Binder design against N-alpha-acetyltransferase 30 from Giardia

The most distinctive residue of this site is a tryptophan, exposed on a helix of the target, N-alpha-acetyltransferase 30 from Giardia. Around it lie polar and charged residues, with both signs of charge close together. Both the structures and the binding outcomes below were computed by prediction; none was measured.

Target sequence: MSVIEEHEGIVYRYYRDEADLRTVQNLFARELSEPYQIWTYRYFVEPWPTLTIFAESNEEIVGCCMANIETRSKSAKLDGVAKNPGVSHTDAASTYKRGYIGMISVIDAYKRRRIGQRLYMLVLKEMRNFGVTVISLETESDNIGALLFYESLGFRKMRLFSNYYMNGKNAYRMMKWLAPNID

Starting binder, 72 residues: VIEELRRLKEALKNSEDGEAKEMKRALTYIIKRVEKHGDDDDDDIGARLRRLANFLMRQARRVIERVEAESQ

The two are predicted to dock like this:
Amino acid sequence: MSVIEEHEGIVYRYYRDEADLRTVQNLFARELSEPYQIWTYRYFVEPWPTLTIFAESNEEIVGCCMANIETRSKSAKLDGVAKNPGVSHTDAASTYKRGYIGMISVIDAYKRRRIGQRLYMLVLKEMRNFGVTVISLETESDNIGALLFYESLGFRKMRLFSNYYMNGKNAYRMMKWLAPNID
Amino acid sequence: VIEELRRLKEALKNSEDGEAKEMKRALTYIIKRVEKHGDDDDDDIGARLRRLANFLMRQARRVIERVEAESQ
Repeated sequence: MSVIEEHEGIVYRYYRDEADLRTVQNLFARELSEPYQIWTYRYFVEPWPTLTIFAESNEEIVGCCMANIETRSKSAKLDGVAKNPGVSHTDAASTYKRGYIGMISVIDAYKRRRIGQRLYMLVLKEMRNFGVTVISLETESDNIGALLFYESLGFRKMRLFSNYYMNGKNAYRMMKWLAPNID
Repeated sequence: VIEELRRLKEALKNSEDGEAKEMKRALTYIIKRVEKHGDDDDDDIGARLRRLANFLMRQARRVIERVEAESQ
């Protein structure tokens, strides 16, 4: 069963199959700074299918969050706040899992209904189940709406990349650390 | 790694196979990204591009092999 929940007439469900990727490619091609080819979507989604979640209204996809997980050496995580347990890079105890959000997008007619926030929260829950300790993403530096959205979710701007996208636009790397002790 | 991506793209240049055409488009994209950011000193950007490029090279080789086998 792929349905996770229904909220205010919106059904939230997991990625099912190739048809979902074709829908994402077609529906969001105009909205993405660099729309992906189908092979890139396959690469991104297939190892972590439960980290790709769709929002549907009347059986039509109106939003999507796509994420994956990278296993990284702790020594390679030195460009931000570096408060992780210090370890060498030689074994599994010296690694951590970083979540990466490839996209969160909702079609215009359904924006401002907190669908993007709910998609994020559902994917975050899945990431925590896989042991993710930090999440990162890139977004256009001049997209004020996206910046405010991610900041409201607890992400912080960490780095500016000049000329990051093929169209020459800059990107912020934004990150959020998932502390196991909430107190 | 750009040279290998280009060789694989050239090997698919004339195929009428639908999957081969999609792979050629993906190779075109990754070549452009690697040309722009492939030597970036940021572990995240360069590392992600290298992983995607490696995946695409592996899949391109499989597509080429299948297309060649079907032409016999």

The tryptophan is W39. Its helix also offers R22, I38, T40, R42, Y43 and E46. Beside it, strands carry E70, R72, R98, Y100, E138 and R173, and a loop runs through N163, Y164, Y165 and M166. The starting binder met this surface with two helices. Helix 2 set E19, M23 and A26 on W39, and R33, K36 and H37 at the loop. Helix 3 set D44 and R48 among the charged strands, and L52, F55, L56, Q59 and V63 along the target's helix.

1. The first variant carried two neighboring mutations on helix 2, K to E at position 32 and R to K at position 33. Computed against the starting design, the pair was positive for binding, and it became the working design. K33 kept all that R33 had: a salt bridge with the target's E34, a hydrogen bond to the backbone of Y164, and packing on M166. Residue 32 stayed at the edge, near M166. The preserved contacts fit K33's unchanged charge, but they do not explain the gain.

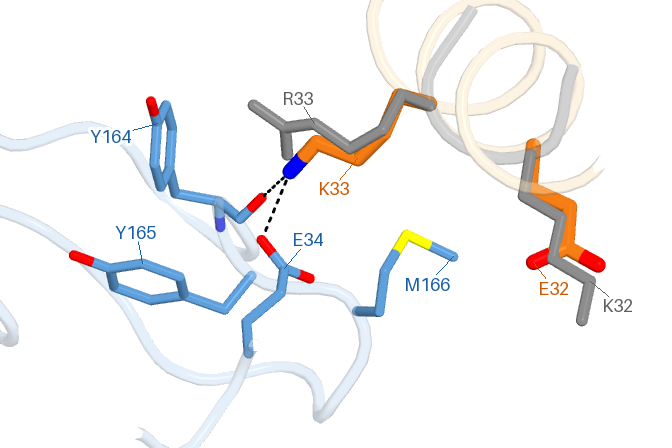
Close-up of R to K at position 33 and K to E at position 32, with target residues E34, Y164, Y165 and M166; the old side chain is gray, the new one orange and the target blue. These views use one predicted model apiece and draw its polar contacts as dashes; some don't hold up in repeat predictions, and the text doesn't count them.

2. Next came R to L at position 25 on helix 2 and V to I at position 63 on helix 3. Introduced into this binder, they were predicted to be a neutral change for binding, and the working design stayed as it was. L25 packed on the target's Q37, which R25 had only approached. I63 packed on W39 just as V63 had, as might be expected of two similar greasy side chains.

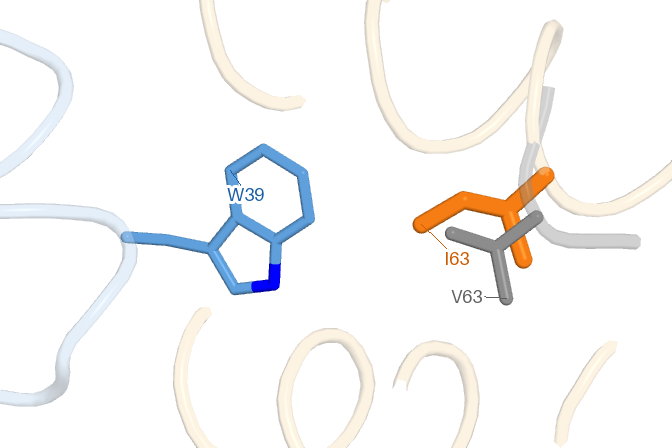
Close-up of V to I at position 63, with target residue W39.

3. This variant combined Y to W at position 29, K to R at position 33 and R to I at position 51. With all three applied, contact with the target was predicted to weaken severely; the model no longer placed the binder with confidence, and the variant was dropped. Y29 had packed on E34, K33 had bridged to E34, and R51 had paired with E70. Arginine had already been accommodated at position 33 in the starting design. The bulkier W29 may have fitted poorly, though the three mutations were not separated.

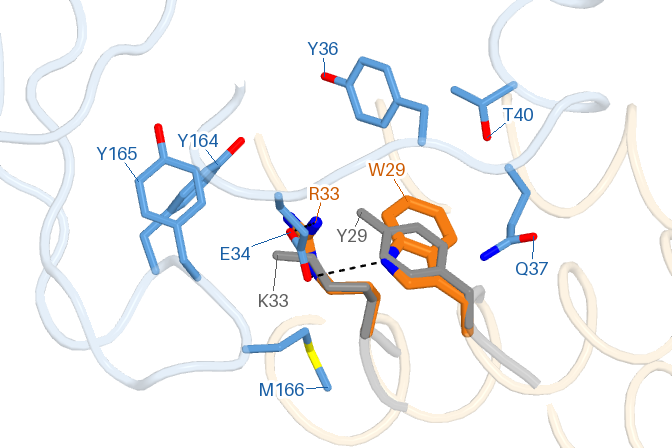
Close-up of K to R at position 33 and Y to W at position 29, with target residues E34, Y36, Q37, T40, Y164, Y165 and M166.

4. Two helix 2 positions facing W39 changed together: E to M at position 19 and A to R at position 26. Computed against the working design, the variant was strongly negative for binding, with no reliable placement, and it was not kept. A26 is a small residue that had packed on Q37 and W39. A long, charged arginine probably had too little room there, although the change at position 19 may have contributed.

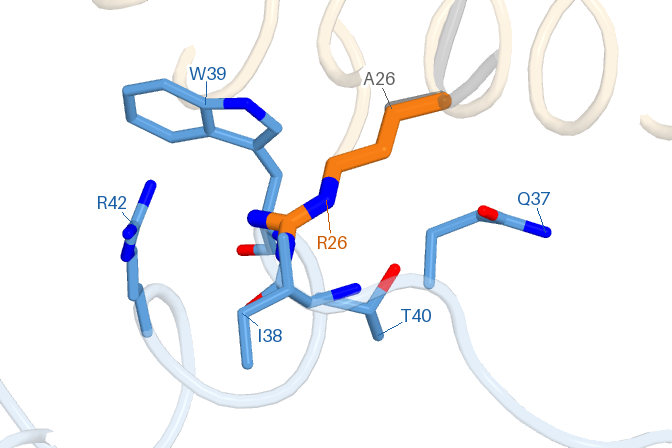
Close-up of A to R at position 26, laid onto the earlier design's pose, with target residues Q37, I38, W39, T40 and R42.

5. The next variant held E to N at position 19, A to V at position 26 and R to E at position 48. Introduced into this binder, the set was a severe predicted setback for binding, again without a trustworthy pose, and the working design stood. R48, on helix 3, had formed salt bridges with the target's E70 and E138 and packed on Y100. A glutamate there would probably be repelled by those two acids. The share of the other two mutations is unknown.

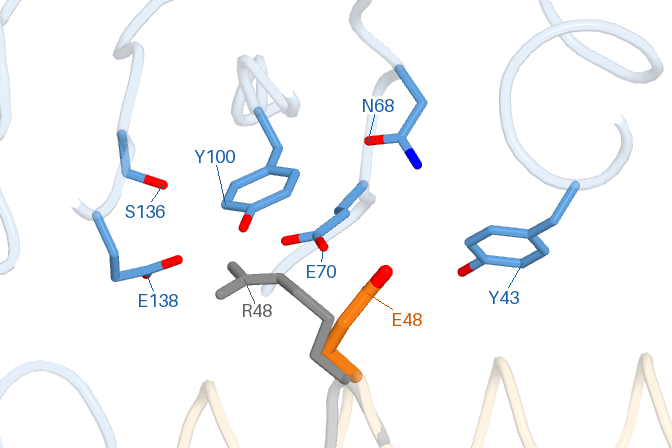
Close-up of R to E at position 48, laid onto the earlier design's pose, with target residues Y43, N68, E70, Y100, S136 and E138.

6. Here the mutations were K to E at position 33, D to R at position 42, in the loop between the helices, and L to E at position 56 on helix 3. When they were applied, contact with the target was expected to weaken drastically; no dependable pose emerged, and the variant was set aside. K33 had bridged to E34, D42 had sat near K77, and L56 had packed on W39. All three mutations probably put the wrong charge, or a charge where none was wanted, against the target.

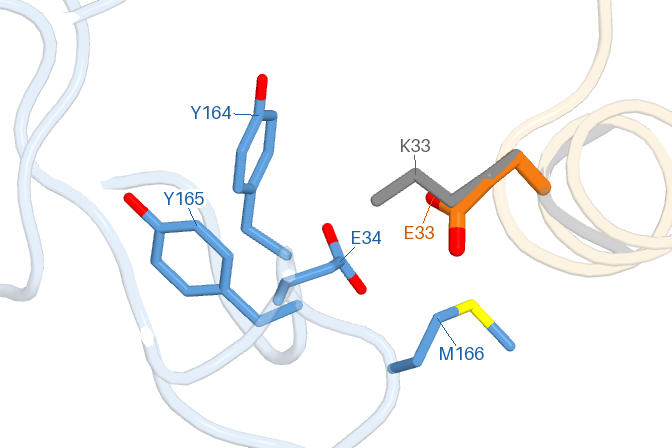
Close-up of K to E at position 33, laid onto the earlier design's pose, with target residues E34, Y164, Y165 and M166.

7. This variant joined R to L at position 25, R to S at position 51 and L to F at position 56. Computed against the working design, it was positive for binding and replaced it. F56 packed on both W39 and T40, where L56 had reached only W39; an aromatic ring plausibly suits the tryptophan. S51 gave up the salt bridge with E70 for a hydrogen bond to the target's Y43, and L25 merely neared Q37. Elsewhere, E19 gained a salt bridge with R42. The benefit belongs to the set, not to any one mutation.

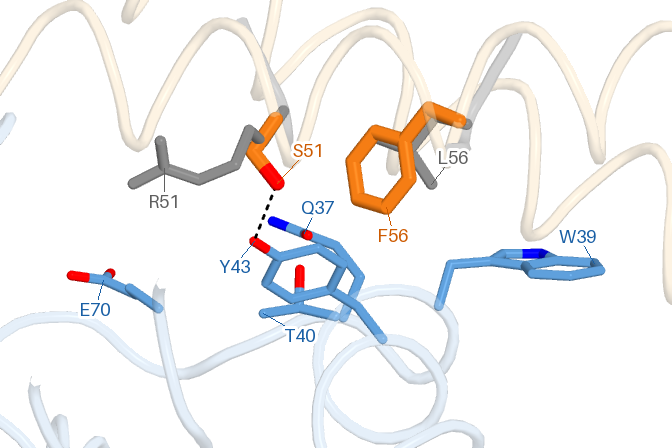
Close-up of R to S at position 51 and L to F at position 56, with target residues Q37, W39, T40, Y43 and E70.

8. E to V at position 22, A to W at position 47 and R to N at position 48 were tried together. Introduced into this binder, they were a severe predicted setback for binding, the pose was lost, and the working design remained. E22 had bridged to the target's R22 and packed on I38, while R48 had bridged to E70 and E138. Neither V22 nor N48 carries a charge to replace those pairings, a likely part of the failure. The large W47, near R72, may have added to it.

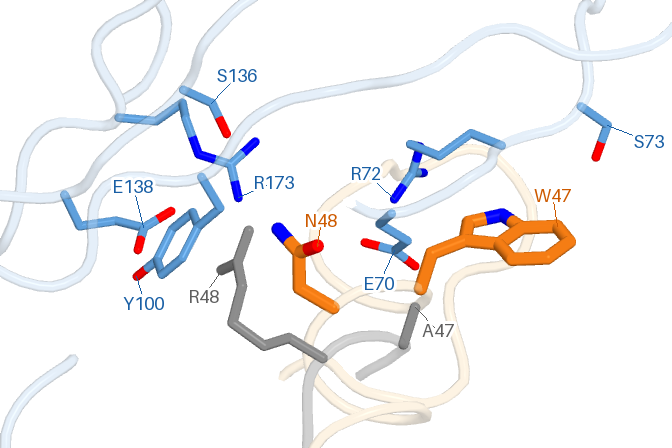
Close-up of R to N at position 48 and A to W at position 47, with target residues E70, R72, S73, Y100, S136, E138 and R173.

9. The mutations were G to R at position 18, Y to D at position 29 and F to Y at position 55. When they were applied, contact with the target was predicted to strengthen, and the variant became the working design. Y55 still packed on R42 and Y43 and gained a hydrogen bond to E46, though it gave up packing on W39. D29 exchanged its contacts with E34 for a hydrogen bond to Q37. R18 came near R22, a like charge that offers no obvious help. The added hydroxyl of Y55 is a plausible contributor, but it was not isolated.

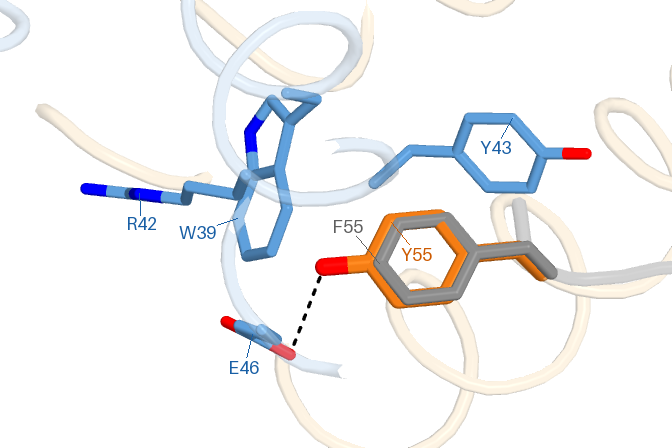
Close-up of F to Y at position 55, with target residues W39, R42, Y43 and E46.

10. E to D at position 19 was combined with I to L at position 64 and V to L at position 67, both on helix 3. Computed against the working design, the variant was flat for binding, so nothing was carried forward. D19 kept the packing on W39 and the salt bridge with R42, as its unchanged charge would allow, and its backbone gained a hydrogen bond to W39. Positions 64 and 67 had no steady contact with the target before or after.

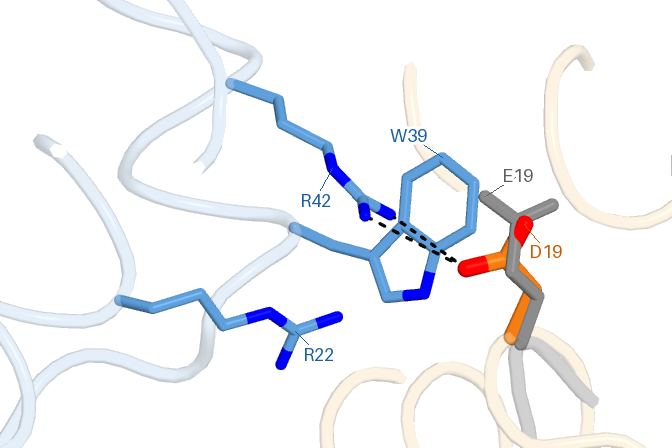
Close-up of E to D at position 19, with target residues R22, W39 and R42.

11. Two more helix 2 mutations followed: M to I at position 23 and H to N at position 37. Introduced into this binder, they were a predicted setback for binding, and the working design was kept. I23 still packed on W39. H37 had packed on Y164 and hydrogen-bonded to its backbone, whereas N37 only came near N163 and Y164. The smaller asparagine, lacking the ring, probably filled that spot less well.

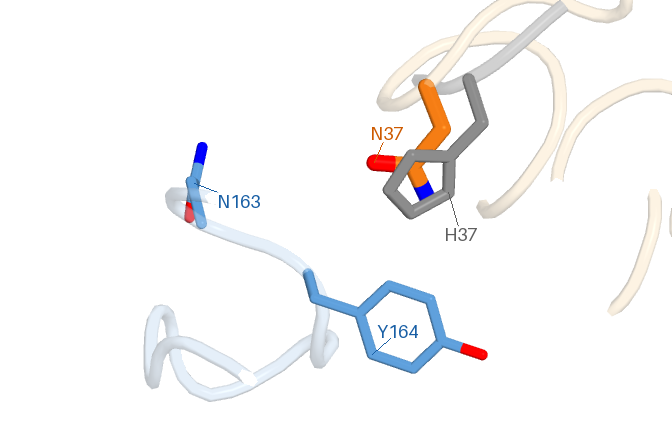
Close-up of H to N at position 37, with target residues N163 and Y164.

12. E to D at position 19 returned, now with A to Q at position 47 and R to K at position 62. When they were applied, contact with the target was predicted to persist at about the same strength, and the working design did not change. D19 again held W39 and R42. Q47 gained a hydrogen bond to R72 and packed on it, while position 62 touched nothing steadily. Why the new contact brought no predicted gain is not clear from the interface.

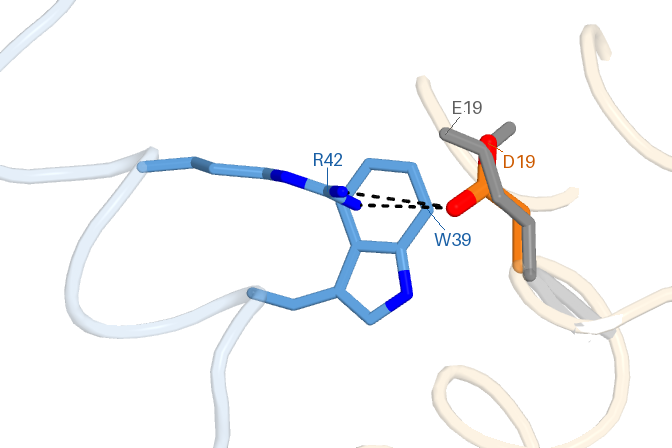
Close-up of E to D at position 19, with target residues W39 and R42.

13. This variant paired E to D at position 19 with V to I at position 63. Computed against the working design, it was flat for binding and was not adopted. D19 repeated its contacts with W39 and R42, and I63 packed on W39 as V63 had. Both mutations kept the character of the original side chain, which fits the level result.

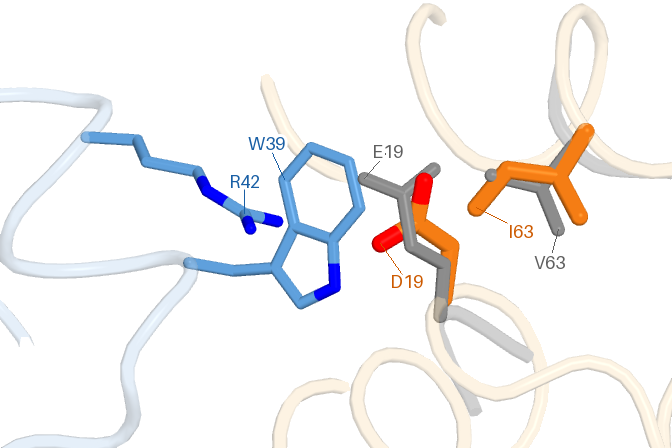
Close-up of E to D at position 19 and V to I at position 63, with target residues W39 and R42.

14. D to Y at position 43, in the loop, came with Y to I at position 55 and Q to D at position 59. Introduced into this binder, the three were a severe predicted setback for binding, and the working design stood. I55 packed only on the target's Y43, losing R42 and the hydrogen bond to E46; isoleucine has no polar group to make one. D59 still packed on W39, and the binder's new Y43 packed on A82. The salt bridge between E19 and R42 also disappeared.

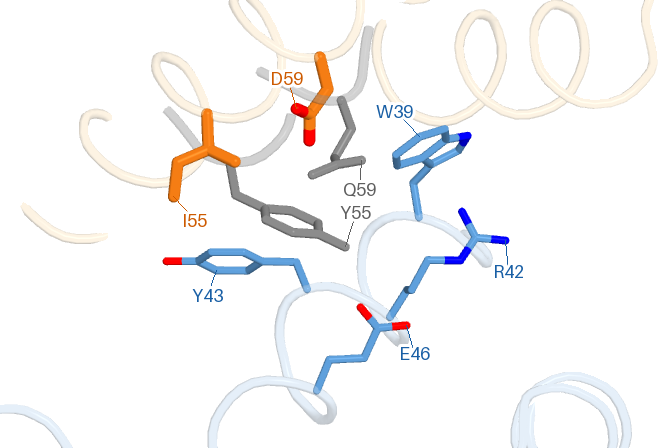
Close-up of Y to I at position 55 and Q to D at position 59, with target residues W39, R42, Y43 and E46.

15. The last variant carried K to E at position 36, A to G at position 47 and F to Y at position 56. When they were applied, contact with the target was expected to weaken, and the working design was retained. K36 had hydrogen-bonded to N163 and to the backbone of N163 and Y165, and had packed on M166; E36 merely approached N163. That loss probably outweighed a new salt bridge between D42 and R159. Y56 still packed on W39 and added a hydrogen bond to T40.

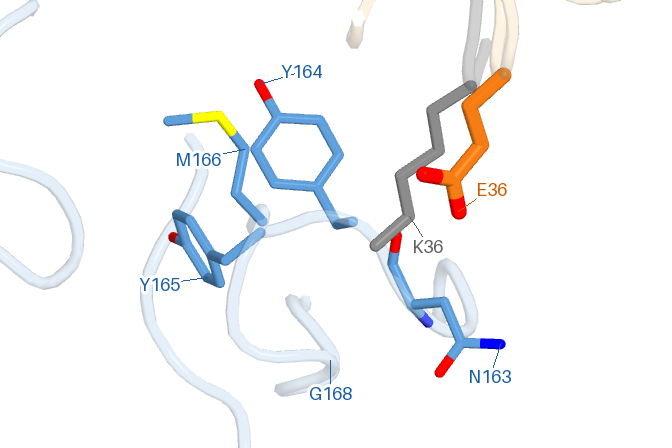
Close-up of K to E at position 36, with target residues N163, Y164, Y165, M166 and G168.

The best design overall was therefore the ninth variant, predicted to bind far better than the starting binder.

Final binder sequence: VIEELRRLKEALKNSEDREAKEMKLALTDIIEKVEKHGDDDDDDIGARLRSLANYFMRQARRVIERVEAESQ

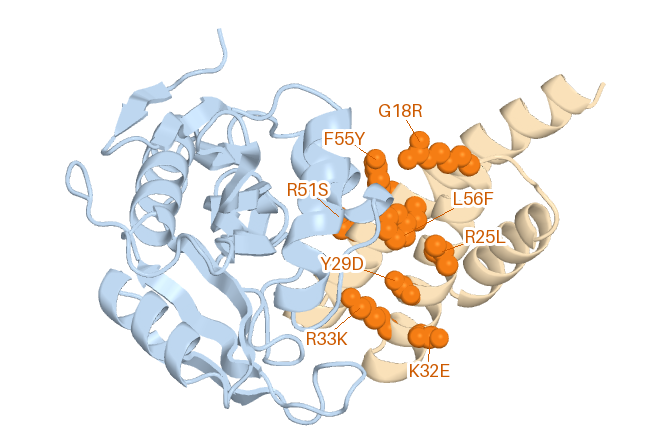
The whole final complex, target pale blue and binder pale orange, with side chains that differ from the start shown as orange spheres.

What this target wants from a binder

The predictions favor a close fit around W39. Position 26 should stay small: both larger replacements accompanied a collapse, though never alone. Position 56 suits a greasy or aromatic side chain, with phenylalanine in the best design, and position 63 accepts valine or isoleucine equally. Position 55 favors an aromatic residue, ideally tyrosine, which can also reach E46.

Charge must match its surroundings. The predictions favor an acid at position 19, where aspartate and glutamate did equally well beside R42, and glutamate at position 22 facing R22. They favor arginine at position 48 facing E70 and E138, and lysine or arginine at position 33 facing E34. D44, bridging to R72, R98 and R173, was never varied, so its importance is only inferred.

At the loop, lysine at position 36 and histidine at position 37 appear worth keeping. Acids facing E34, E70 or E138 are best avoided, as is bulk at position 26. Most of these lessons come from mutations made together, so they are guides to test one at a time.